# Fitting a nanobody to a DUF1801 protein

This site asks a binder to cover hydrophobic side chains while also satisfying the charged and polar groups among them. Burying the former usually pays, whereas burying the latter without a partner is costly. The target is a DUF1801 domain-containing protein from Flavobacteriales, and the site spans helices, strands and a loop.

Target sequence: MNFELEKQWRALQKKLGEKIGETPEINSILFVIGLQELNIEFNKLTKDQKVEVMHIGLCVIFTPQGYYKPIGRDQDGWIHFDTVKKFPKLDADEQEEIIKEAIVEYYEA

Starting nanobody: QVQLVESGGALVQPGGSLRLSCAASGFTVSDYIMRWYRQAPGKEREWVATILGFISLTAYEDSVKGRFTISRDDARNTVYLQMNSLKPEDTAVYYCAKGKLRFSGPGGIESWGQGTQVTVSS

Here is the predicted structure of the unmutated complex.
């Protein structure tokens, strides 16, 4: 585990948690980031649509690192991405670490 | 030709475990959003679990979180659903689904498998 990253992560969680009254987990943060990329008003999102919003968040945080690029919006205002490069093979802990790192970098920009 | 073939469904007692497999052909599973859905008799299909992209980011329906684990074997081009602590309400036909677009919002489901029956009998 990267101790400096974990310190940054806990500080970010605390900062975000003070705003919302609870400590957010990775998927909640990805959902918020994904919602910020949508530029249309939505009625109530279905469970499937909430997963799609989390996926948008994932693509957003990994775009500056060159893994994805936006390719446009559809008629309903949903943003779409294409793969630019593939991630190296990572175990679950390594995947969580790079997601945390990308989220931290997203909020520091 | 896109094909999704589910297997591993069976009759099990409450508290039991099963691992479902979804063998895919005609596309690479790591390039797409892959999902499991289930459909109980007389009900609509409902989302169960999702695995995303090259990073195995996963999400689960609340009632299965902590009991079910979606995973992927890229070498076999196969998606799995490990189901533990099974309950009678988990009884359903389970479907593997391929998203229409690789990295999109609600583009919908392009392809469904034929399904595999899971029955949890008290």
């Amino acid at each position: 585990m990267n101790f400096e990253l974990e310190k940054q992560w806990r500080a970010l969680q605390k900062k975000l948690g003070e705003k919302i009254g609870e400590t957010p987990e990775i998927n909640s943060i990805l959902f918020v980031i994904g919602l910020q990329e949508l530029n249309i008003e939505f009625n109530k999102l279905t469970k499937d649509q909430k997963v799609e919003v989390m996926h948008i968040g994932l693509c957003v945080i990994f775009t500056p690192q060159g893994y994805y690029k936006p390719i446009g919006r559809d008629q309903d205002g949903w943003i779409h991405f294409d793969t630019v490069k593939k991630f190296p093979k990572l175990d679950a802990d390594e995947q969580e670490e790079i997601i945390k790192e990308a989220i931290v970098e997203y909020y520091e920009a | 030709q896109v094909q999704l073939v589910e297997s591993g469904g069976a009759l099990v007692q409450p508290g039991g475990s099963l691992r479902l497999s979804c063998a895919a052909s005609g596309f690479t599973v790591s390039d797409y959003i892959m999902r499991w859905y289930r459909q109980a008799p007389g009900k609509e299909r409902e989302w169960v679990a999702t695995i995303l992209g090259f990073i195995s980011l996963t999400a689960y329906e609340d009632s299965v979180k902590g009991r079910f684990t979606i995973s992927r074997d890229d070498a076999r081009n196969t998606v799995y659903l490990q189901m533990n602590s099974l309950k009678p309400e988990d009884t359903a036909v389970y479907y593997c689904a391929k998203g229409k677009l690789r990295f999109s919002g609600p583009g919908g489901i392009e392809s469904w498998g034929q399904g595999t029956q899971v029955t949890v009998s008290s």

All structures and binding outcomes here were predicted rather than measured. A script chose the substitutions, applying each set to the current lead. Numbering is sequential along each chain and follows no antibody scheme.

In the starting model, binder Asp31, Arg35 and Arg102 formed salt bridges with target Lys86, Glu52 and Asp82, respectively. Binder Ile33, Leu52 and Phe103, one from each CDR loop, converged on target His55.

## 1. Ile33→Arg + Gly99→Ser + Phe103→Tyr

This design came out far ahead of the starting nanobody in the prediction and became the current lead. In CDR1, Arg33 kept isoleucine's contact with target His55, hydrogen-bonded to it and added a salt bridge to target Glu52. In CDR3, the ring at 103 moved from target His55 to His80, and binder Ser104 gained a backbone hydrogen bond to His80. Binder Ser99 made no lasting contact. The new charge pair probably helped, although no substitution was tested alone.

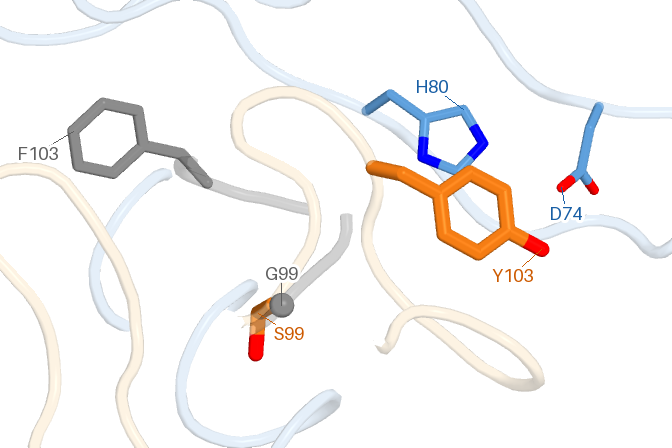
Phe103→Tyr and Gly99→Ser near target Asp74 and His80, with old side chains gray, new ones orange and target residues blue. Here and below, any dashes link polar atoms that lie close in one sampled model; the discussion ignores those that don't recur across predictions.

## 2. Ile55→Leu + Tyr103→Lys + Gly105→His

These substitutions were computed to be strongly unfavorable. In CDR2, Leu55 reached target Leu58 and Gln95 but gave up Phe87. Binder Lys103 stayed against target His80, and His105 traded glycine's backbone hydrogen bond to target Glu52 for a bond to Asp74. Losing an aromatic ring and a flexible glycine may have cost CDR3 more than it gained.

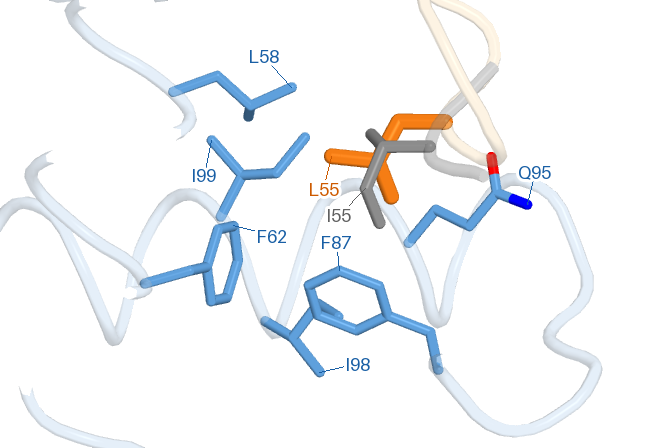
Ile55→Leu among target Leu58, Phe87, Gln95 and Ile99.

## 3. Ile55→Arg + Ser56→Asn + Pro106→Ala

This design underperformed badly in silico. The nanobody could not be placed reliably, so its new contacts are unknown. In the current lead, Ile55 lay against target Phe87 and Ile99, a nonpolar setting that would plausibly resist arginine's charge.

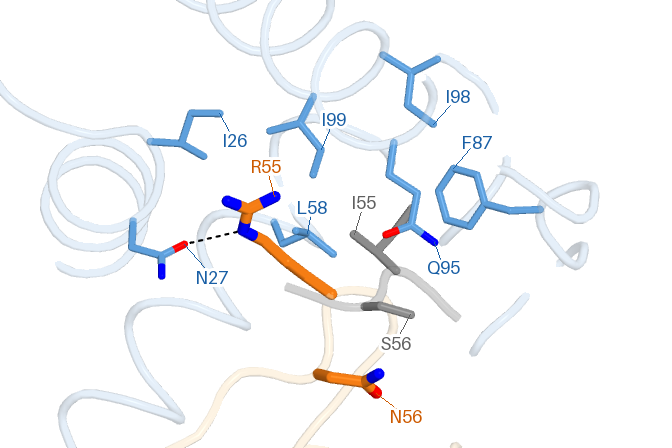
Ile55→Arg and Ser56→Asn with target Phe87, Gln95 and Ile99.

## 4. Arg33→Ser + Leu52→Phe + Pro106→Leu

The prediction put this combination behind the current lead. Ser33 only grazed target Glu52, forfeiting the salt bridge and the hydrogen bond to His55. Binder Phe52 added contact with target Val51, while Leu106 stayed on target Trp78. The extra hydrophobic bulk apparently could not make up for the lost polar interactions.

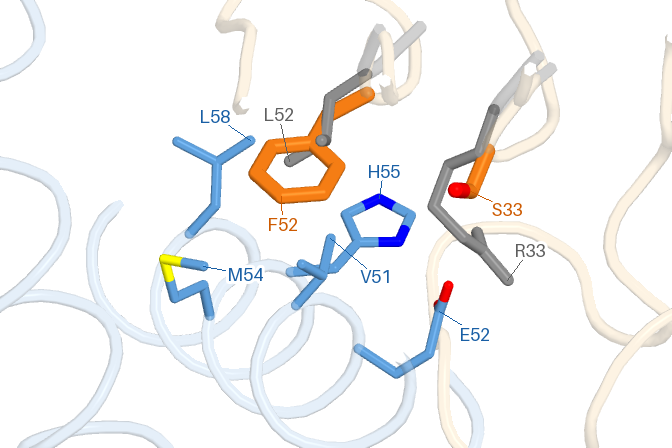
Leu52→Phe and Arg33→Ser beside target Val51, Glu52 and His55.

## 5. Asp31→Glu + Leu57→Ile + Tyr103→Lys

This set was predicted to destabilize the complex. Either acid at 31 only brushed target Lys86, and residue 57 moved from target Ile26 to Asn27. Lys103 scarcely reached target His80, where tyrosine had rested, and binder Ile55 lost target Phe87. Looser packing in both places may explain the decline.

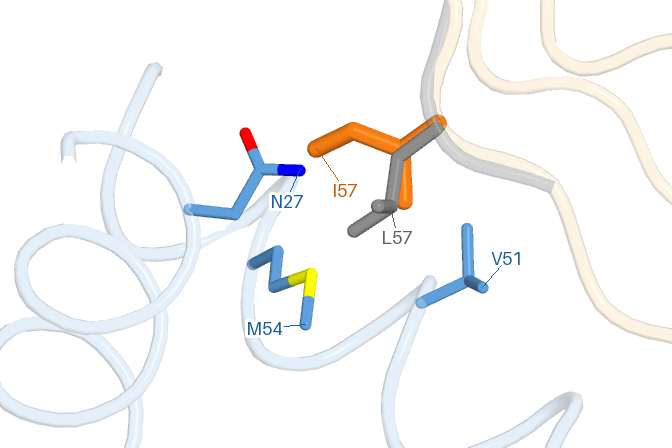
Leu57→Ile near target Asn27, Val51 and Met54.

## 6. Arg33→Pro + Ser56→Gly

The pair was computed to be unfavorable. Proline, with neither arginine's reach nor its charge, let go of target Glu52 and His55. Binder Gly56 lost serine's backbone hydrogen bond to target Gln95, and the nanobody shifted, consistent with the removal of an anchor.

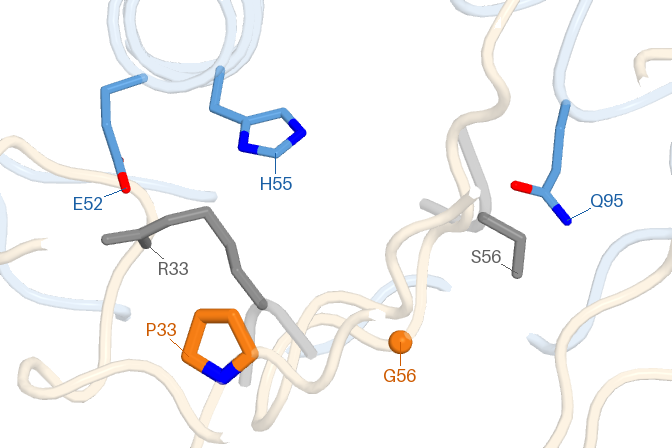
Arg33→Pro and Ser56→Gly with target Glu52, His55 and Gln95.

## 7. Gly53→Asp + Phe54→Asn + Ser56→Gly

This design outperformed the current lead in silico, and all three CDR2 substitutions were carried forward. Asp53 hydrogen-bonded to target His55, which lost its bond to binder Arg33. Phe54 had leaned on target Thr83, Lys86 and Phe87, whereas Asn54 hydrogen-bonded to target Tyr68 and the backbone of Phe87. An amide can both donate and accept, which suits such an exposed loop edge.

Although Gly56 only skimmed target Gln95, the backbone of binder Ile55 now bonded to that residue, and its side chain gained target Phe62 and Leu90. The loop seems to have seated better as a unit.

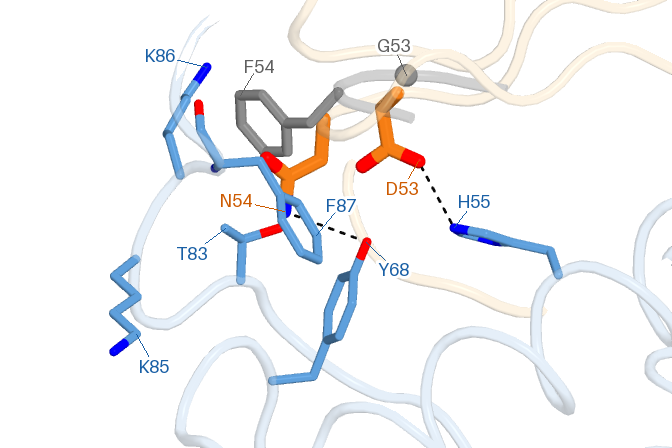
Phe54→Asn and Gly53→Asp near target His55, Tyr68 and Phe87.

## 8. Asp31→Glu + Leu101→Lys

These substitutions were predicted to stabilize the complex, making this design the current lead. Glu31 kept aspartate's salt bridge to target Lys86. In CDR3, Leu101 had grazed target His80, and lysine found no consistent partner. Framework Trp47 gained target Lys47 and Asp48, while binder Ser104 lost its hydrogen bonds to target Phe81. These mixed changes do not clearly explain the gain.

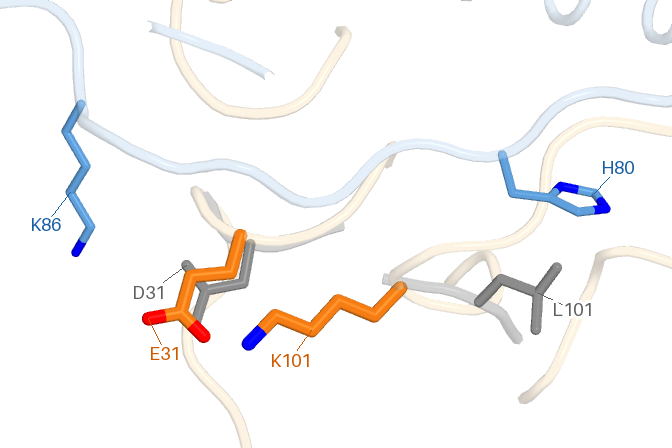
Asp31→Glu and Leu101→Lys with target His80 and Lys86.

## 9. Leu52→Ile + Asn54→Leu + Pro106→Gly

This design came out behind in the prediction. Ile52 retained target Met54 and His55, while Gly106 exchanged contact with target Trp78 for a backbone bond to Gln49. Leu54 still touched target Tyr68 and Phe87 but could not reproduce asparagine's hydrogen bonds, suggesting that similar size was not enough.

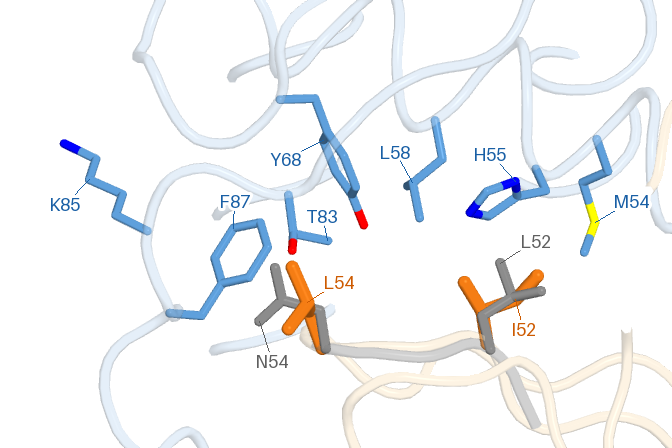
Asn54→Leu and Leu52→Ile near target Met54, His55, Tyr68 and Phe87.

## 10. Arg33→Pro + Asn54→Phe + Gly56→Ser

A large destabilization was predicted for this set. Pro33 lost the salt bridge to target Glu52, and binder Ser56 made only glancing contacts. Phe54 abandoned asparagine's hydrogen bonds and entered the hydrophobic patch around target Phe62 and Phe87, both of which binder Ile55 lost. The ring appears to have displaced its neighbor.

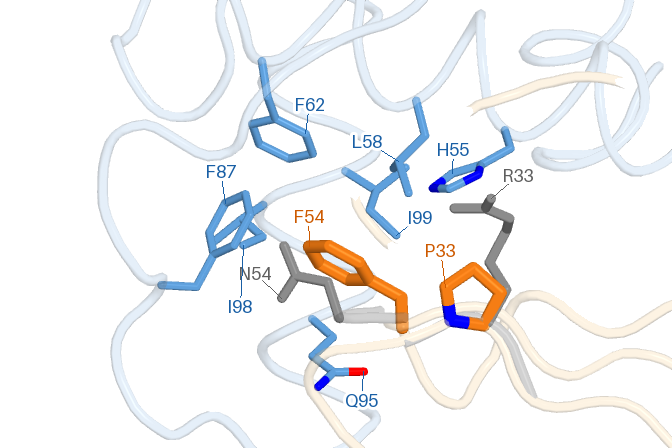
Asn54→Phe and Arg33→Pro with target His55, Phe62, Phe87 and Ile99.

## 11. Arg33→Lys + Thr58→Phe + Tyr103→Arg

In silico, this design fell far behind the current lead. Lys33 preserved the salt bridge to target Glu52 but not the contact with His55, so charge alone may not replace arginine's flat guanidinium group. The backbone bond from binder residue 58 switched from target Asn27 to Gln95, and Arg103 hardly met target His80. Any of these could have contributed.

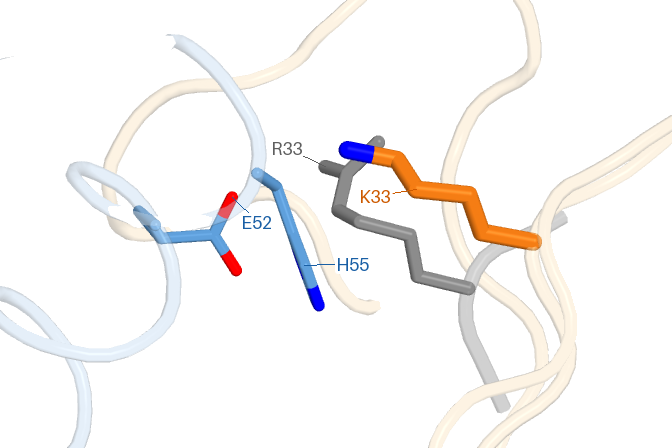
Arg33→Lys beside target Glu52 and His55.

## 12. Arg33→Tyr + Asn54→Gln + Ser104→Val

The combination was computed to be highly unfavorable. Tyr33 hydrogen-bonded to target His55 but offered Glu52 no countercharge. The longer Gln54 held the target's loop backbone yet missed Tyr68. Val104, lacking a hydroxyl, lost serine's bond to target His55, and the backbone bond to His80 went too. Nonpolar contact seemingly did not compensate.

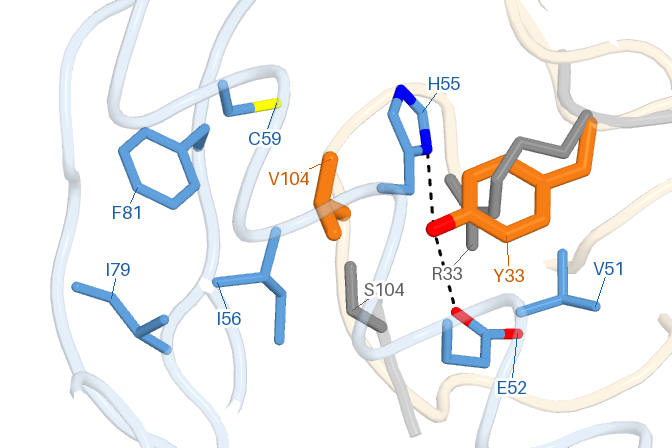
Ser104→Val and Arg33→Tyr near target Glu52, His55 and Ile56.

## 13. Arg33→Pro + Asn54→Phe + Ile109→Val

This design underperformed by a wide margin in silico. Pro33 again lacked the salt bridge to target Glu52, and Phe54 rested on target Phe87 without asparagine's hydrogen bonds. Binder residue 109 made no persistent contact in either form, so the other substitutions are the likelier causes.

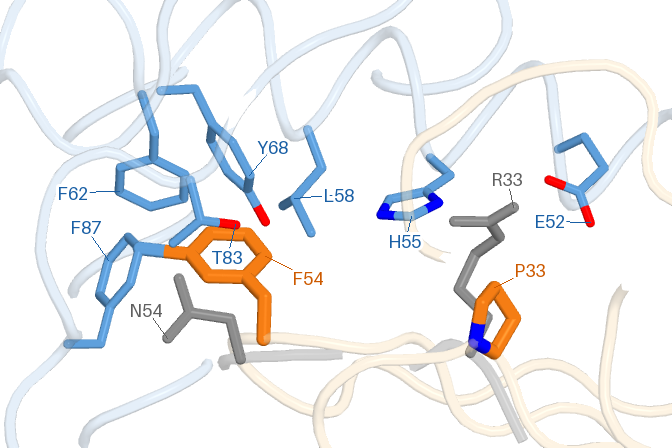
Asn54→Phe and Arg33→Pro with target Glu52, His55, Tyr68 and Phe87.

## 14. Arg33→Gln + Asn54→Val + Leu57→Gln

Together these were predicted to destabilize the complex. Gln33 reduced the salt bridge with target Glu52 to a hydrogen bond, and Val54 made only nonpolar contacts with target Leu58, Phe62 and Tyr68. Binder Gln57 gained hydrogen bonds to target Asn27 and Gln95, apparently too little to offset the losses.

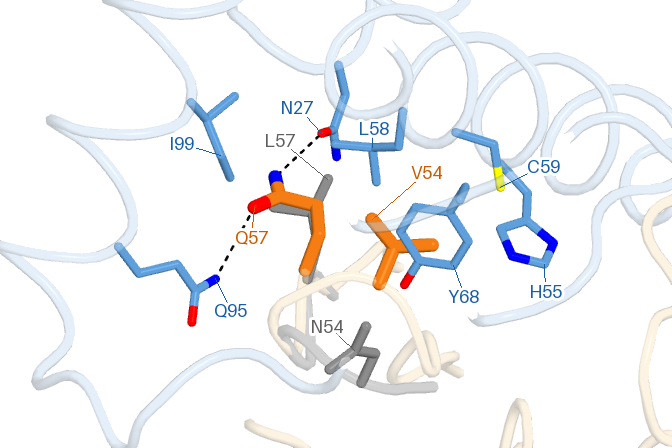
Asn54→Val and Leu57→Gln among target Asn27, Leu58, Tyr68 and Gln95.

## 15. Ile55→His + Arg102→Gln

The pair came out far behind in the prediction. Ile55 had nestled among target Phe62, Phe87, Leu90, Gln95 and Ile99, but the more polar histidine lay along Lys86 and Phe87. Binder Gln102 hydrogen-bonded to target Asp82 without pairing its charge. A hydrophobic anchor and an ionic one were probably weakened together.

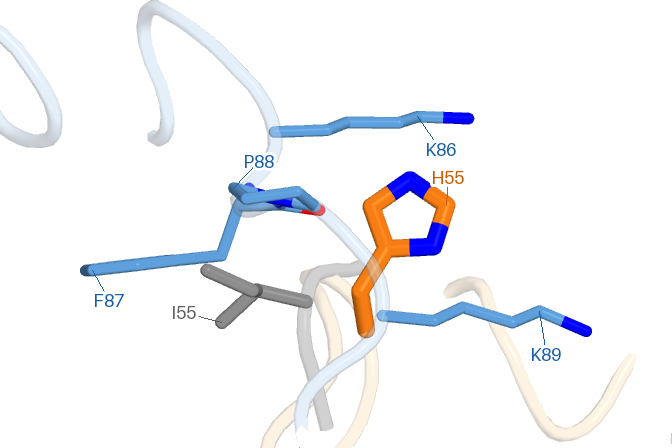
Ile55→His beside target Lys86, Phe87, Pro88 and Lys89.

## 16. Leu57→Phe + Arg102→Lys + Gly105→Leu

These substitutions were predicted to destabilize the complex greatly. Phe57 spread toward target Ile26, Asn27 and Leu30, and Leu105 met target Gln49 and Trp78. Binder Lys102, though still positive, left target Asp82 and Ile71 for His80, and binder Glu31 lost its salt bridge. Broader packing seems to have been a poor trade for those charge pairs.

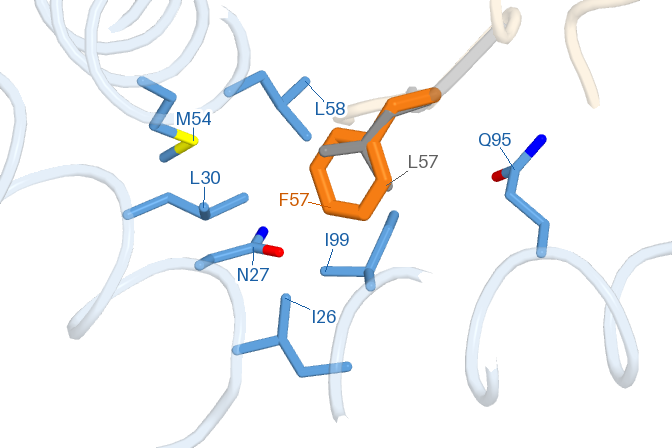
Leu57→Phe among target Ile26, Asn27, Leu30, Leu58 and Ile99.

## 17. Asn54→Phe + Ile55→Thr + Ser104→Arg

The computed outcome was strongly unfavorable. Phe54 lost the bonds to the target's loop backbone. The smaller, polar Thr55 bonded to target Tyr68 but left most of the hydrophobic patch, and Arg104 touched target His80 without serine's hydrogen bonds. The nanobody moved and Arg33 lost packing against target Glu52 and His55, suggesting widespread disruption.

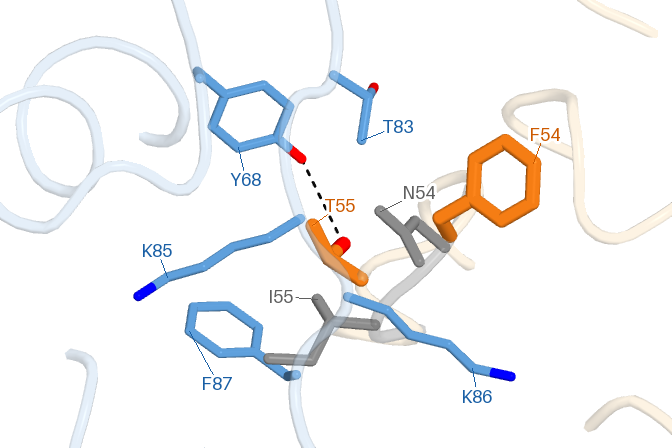
Ile55→Thr and Asn54→Phe near target Tyr68, Thr83, Lys86 and Phe87.

## 18. Leu52→Phe + Asp53→Thr + Arg102→Asn

This design underperformed the current lead in silico. Phe52 added target Val51 and Leu58, but Thr53 lost the hydrogen bond to target His55. Asn102 hydrogen-bonded to target Asp82 and Thr83, neutral interactions that may be worth less than arginine's salt bridge and its contact with target Ile71.

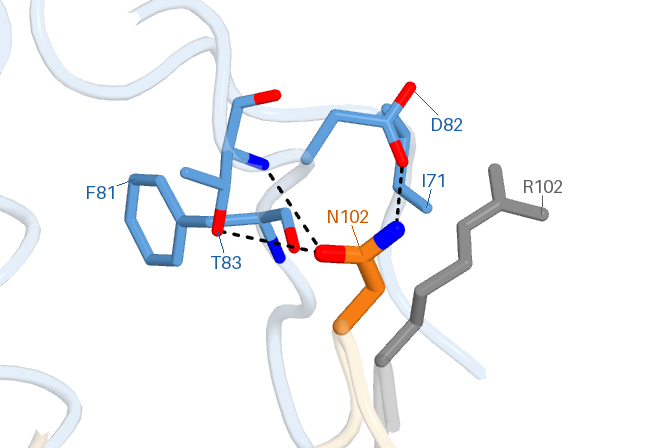
Arg102→Asn with target Ile71, Phe81, Asp82 and Thr83.

## 19. Leu52→Ser + Ile55→Gly + Tyr103→Arg

The prediction placed this set far behind the current lead. Ser52 lost target Met54 and His55, Gly55 had no side chain to fill the hydrophobic patch, and the nanobody changed position. Arg103 gained a salt bridge to target Asp74, but the loss of CDR2 packing probably outweighed it.

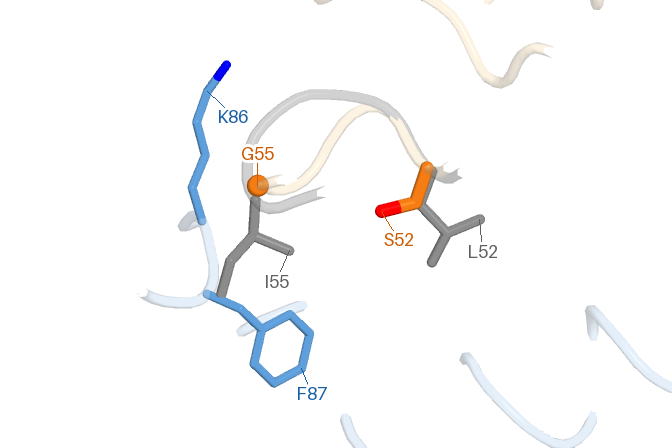
Ile55→Gly and Leu52→Ser with target Lys86 and Phe87.

## What this target wants from a binder

Design 8 was the best overall, far ahead of the start in the prediction and with a confidently modelled interface. It carried Asp31→Glu + Ile33→Arg + Gly53→Asp + Phe54→Asn + Ser56→Gly + Gly99→Ser + Leu101→Lys + Phe103→Tyr.

Final sequence: QVQLVESGGALVQPGGSLRLSCAASGFTVSEYRMRWYRQAPGKEREWVATILDNIGLTAYEDSVKGRFTISRDDARNTVYLQMNSLKPEDTAVYYCAKSKKRYSGPGGIESWGQGTQVTVSS

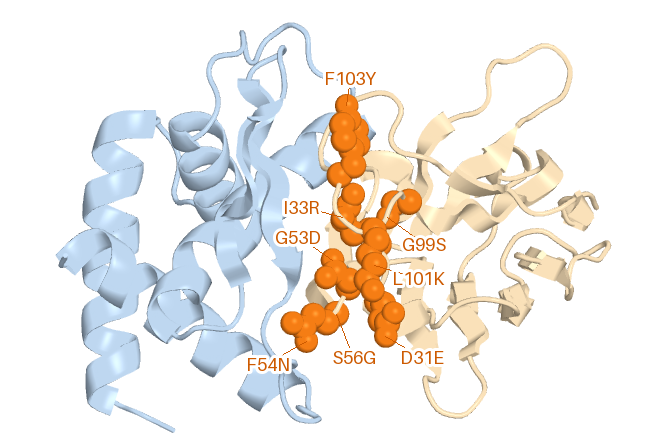
The final complex, with the target pale blue, the binder pale orange and side chains that differ from the start as orange spheres.

Because substitutions always came in groups, individual roles remain inferences. The predictions favor aliphatic anchors in CDR2: Leu52 against target Met54 and His55, and Ile55 in the patch formed by target Phe62, Phe87, Leu90 and Ile99. Between them they favor short polar side chains, with Asp53 bonding to target His55 and Asn54 to target Tyr68 and the nearby loop backbone.

In CDR1, they favor Arg33, which pairs with target Glu52 while lying against His55, and an acid at 31 facing target Lys86. In CDR3, they favor Arg102 opposite target Asp82, Tyr103 and a small, hydrogen-bonding Ser104 at target His80, and Pro106 on target Trp78. Binder Arg35, Tyr37 and Trp47 engaged the helix around target Asp48 but were never varied.

The predictions disfavor designs that replace Arg33 or Arg102, even with lysine, that return a hydrophobic residue to position 54, or that make position 55 small or polar. Added bulk did not rescue designs that had lost these interactions.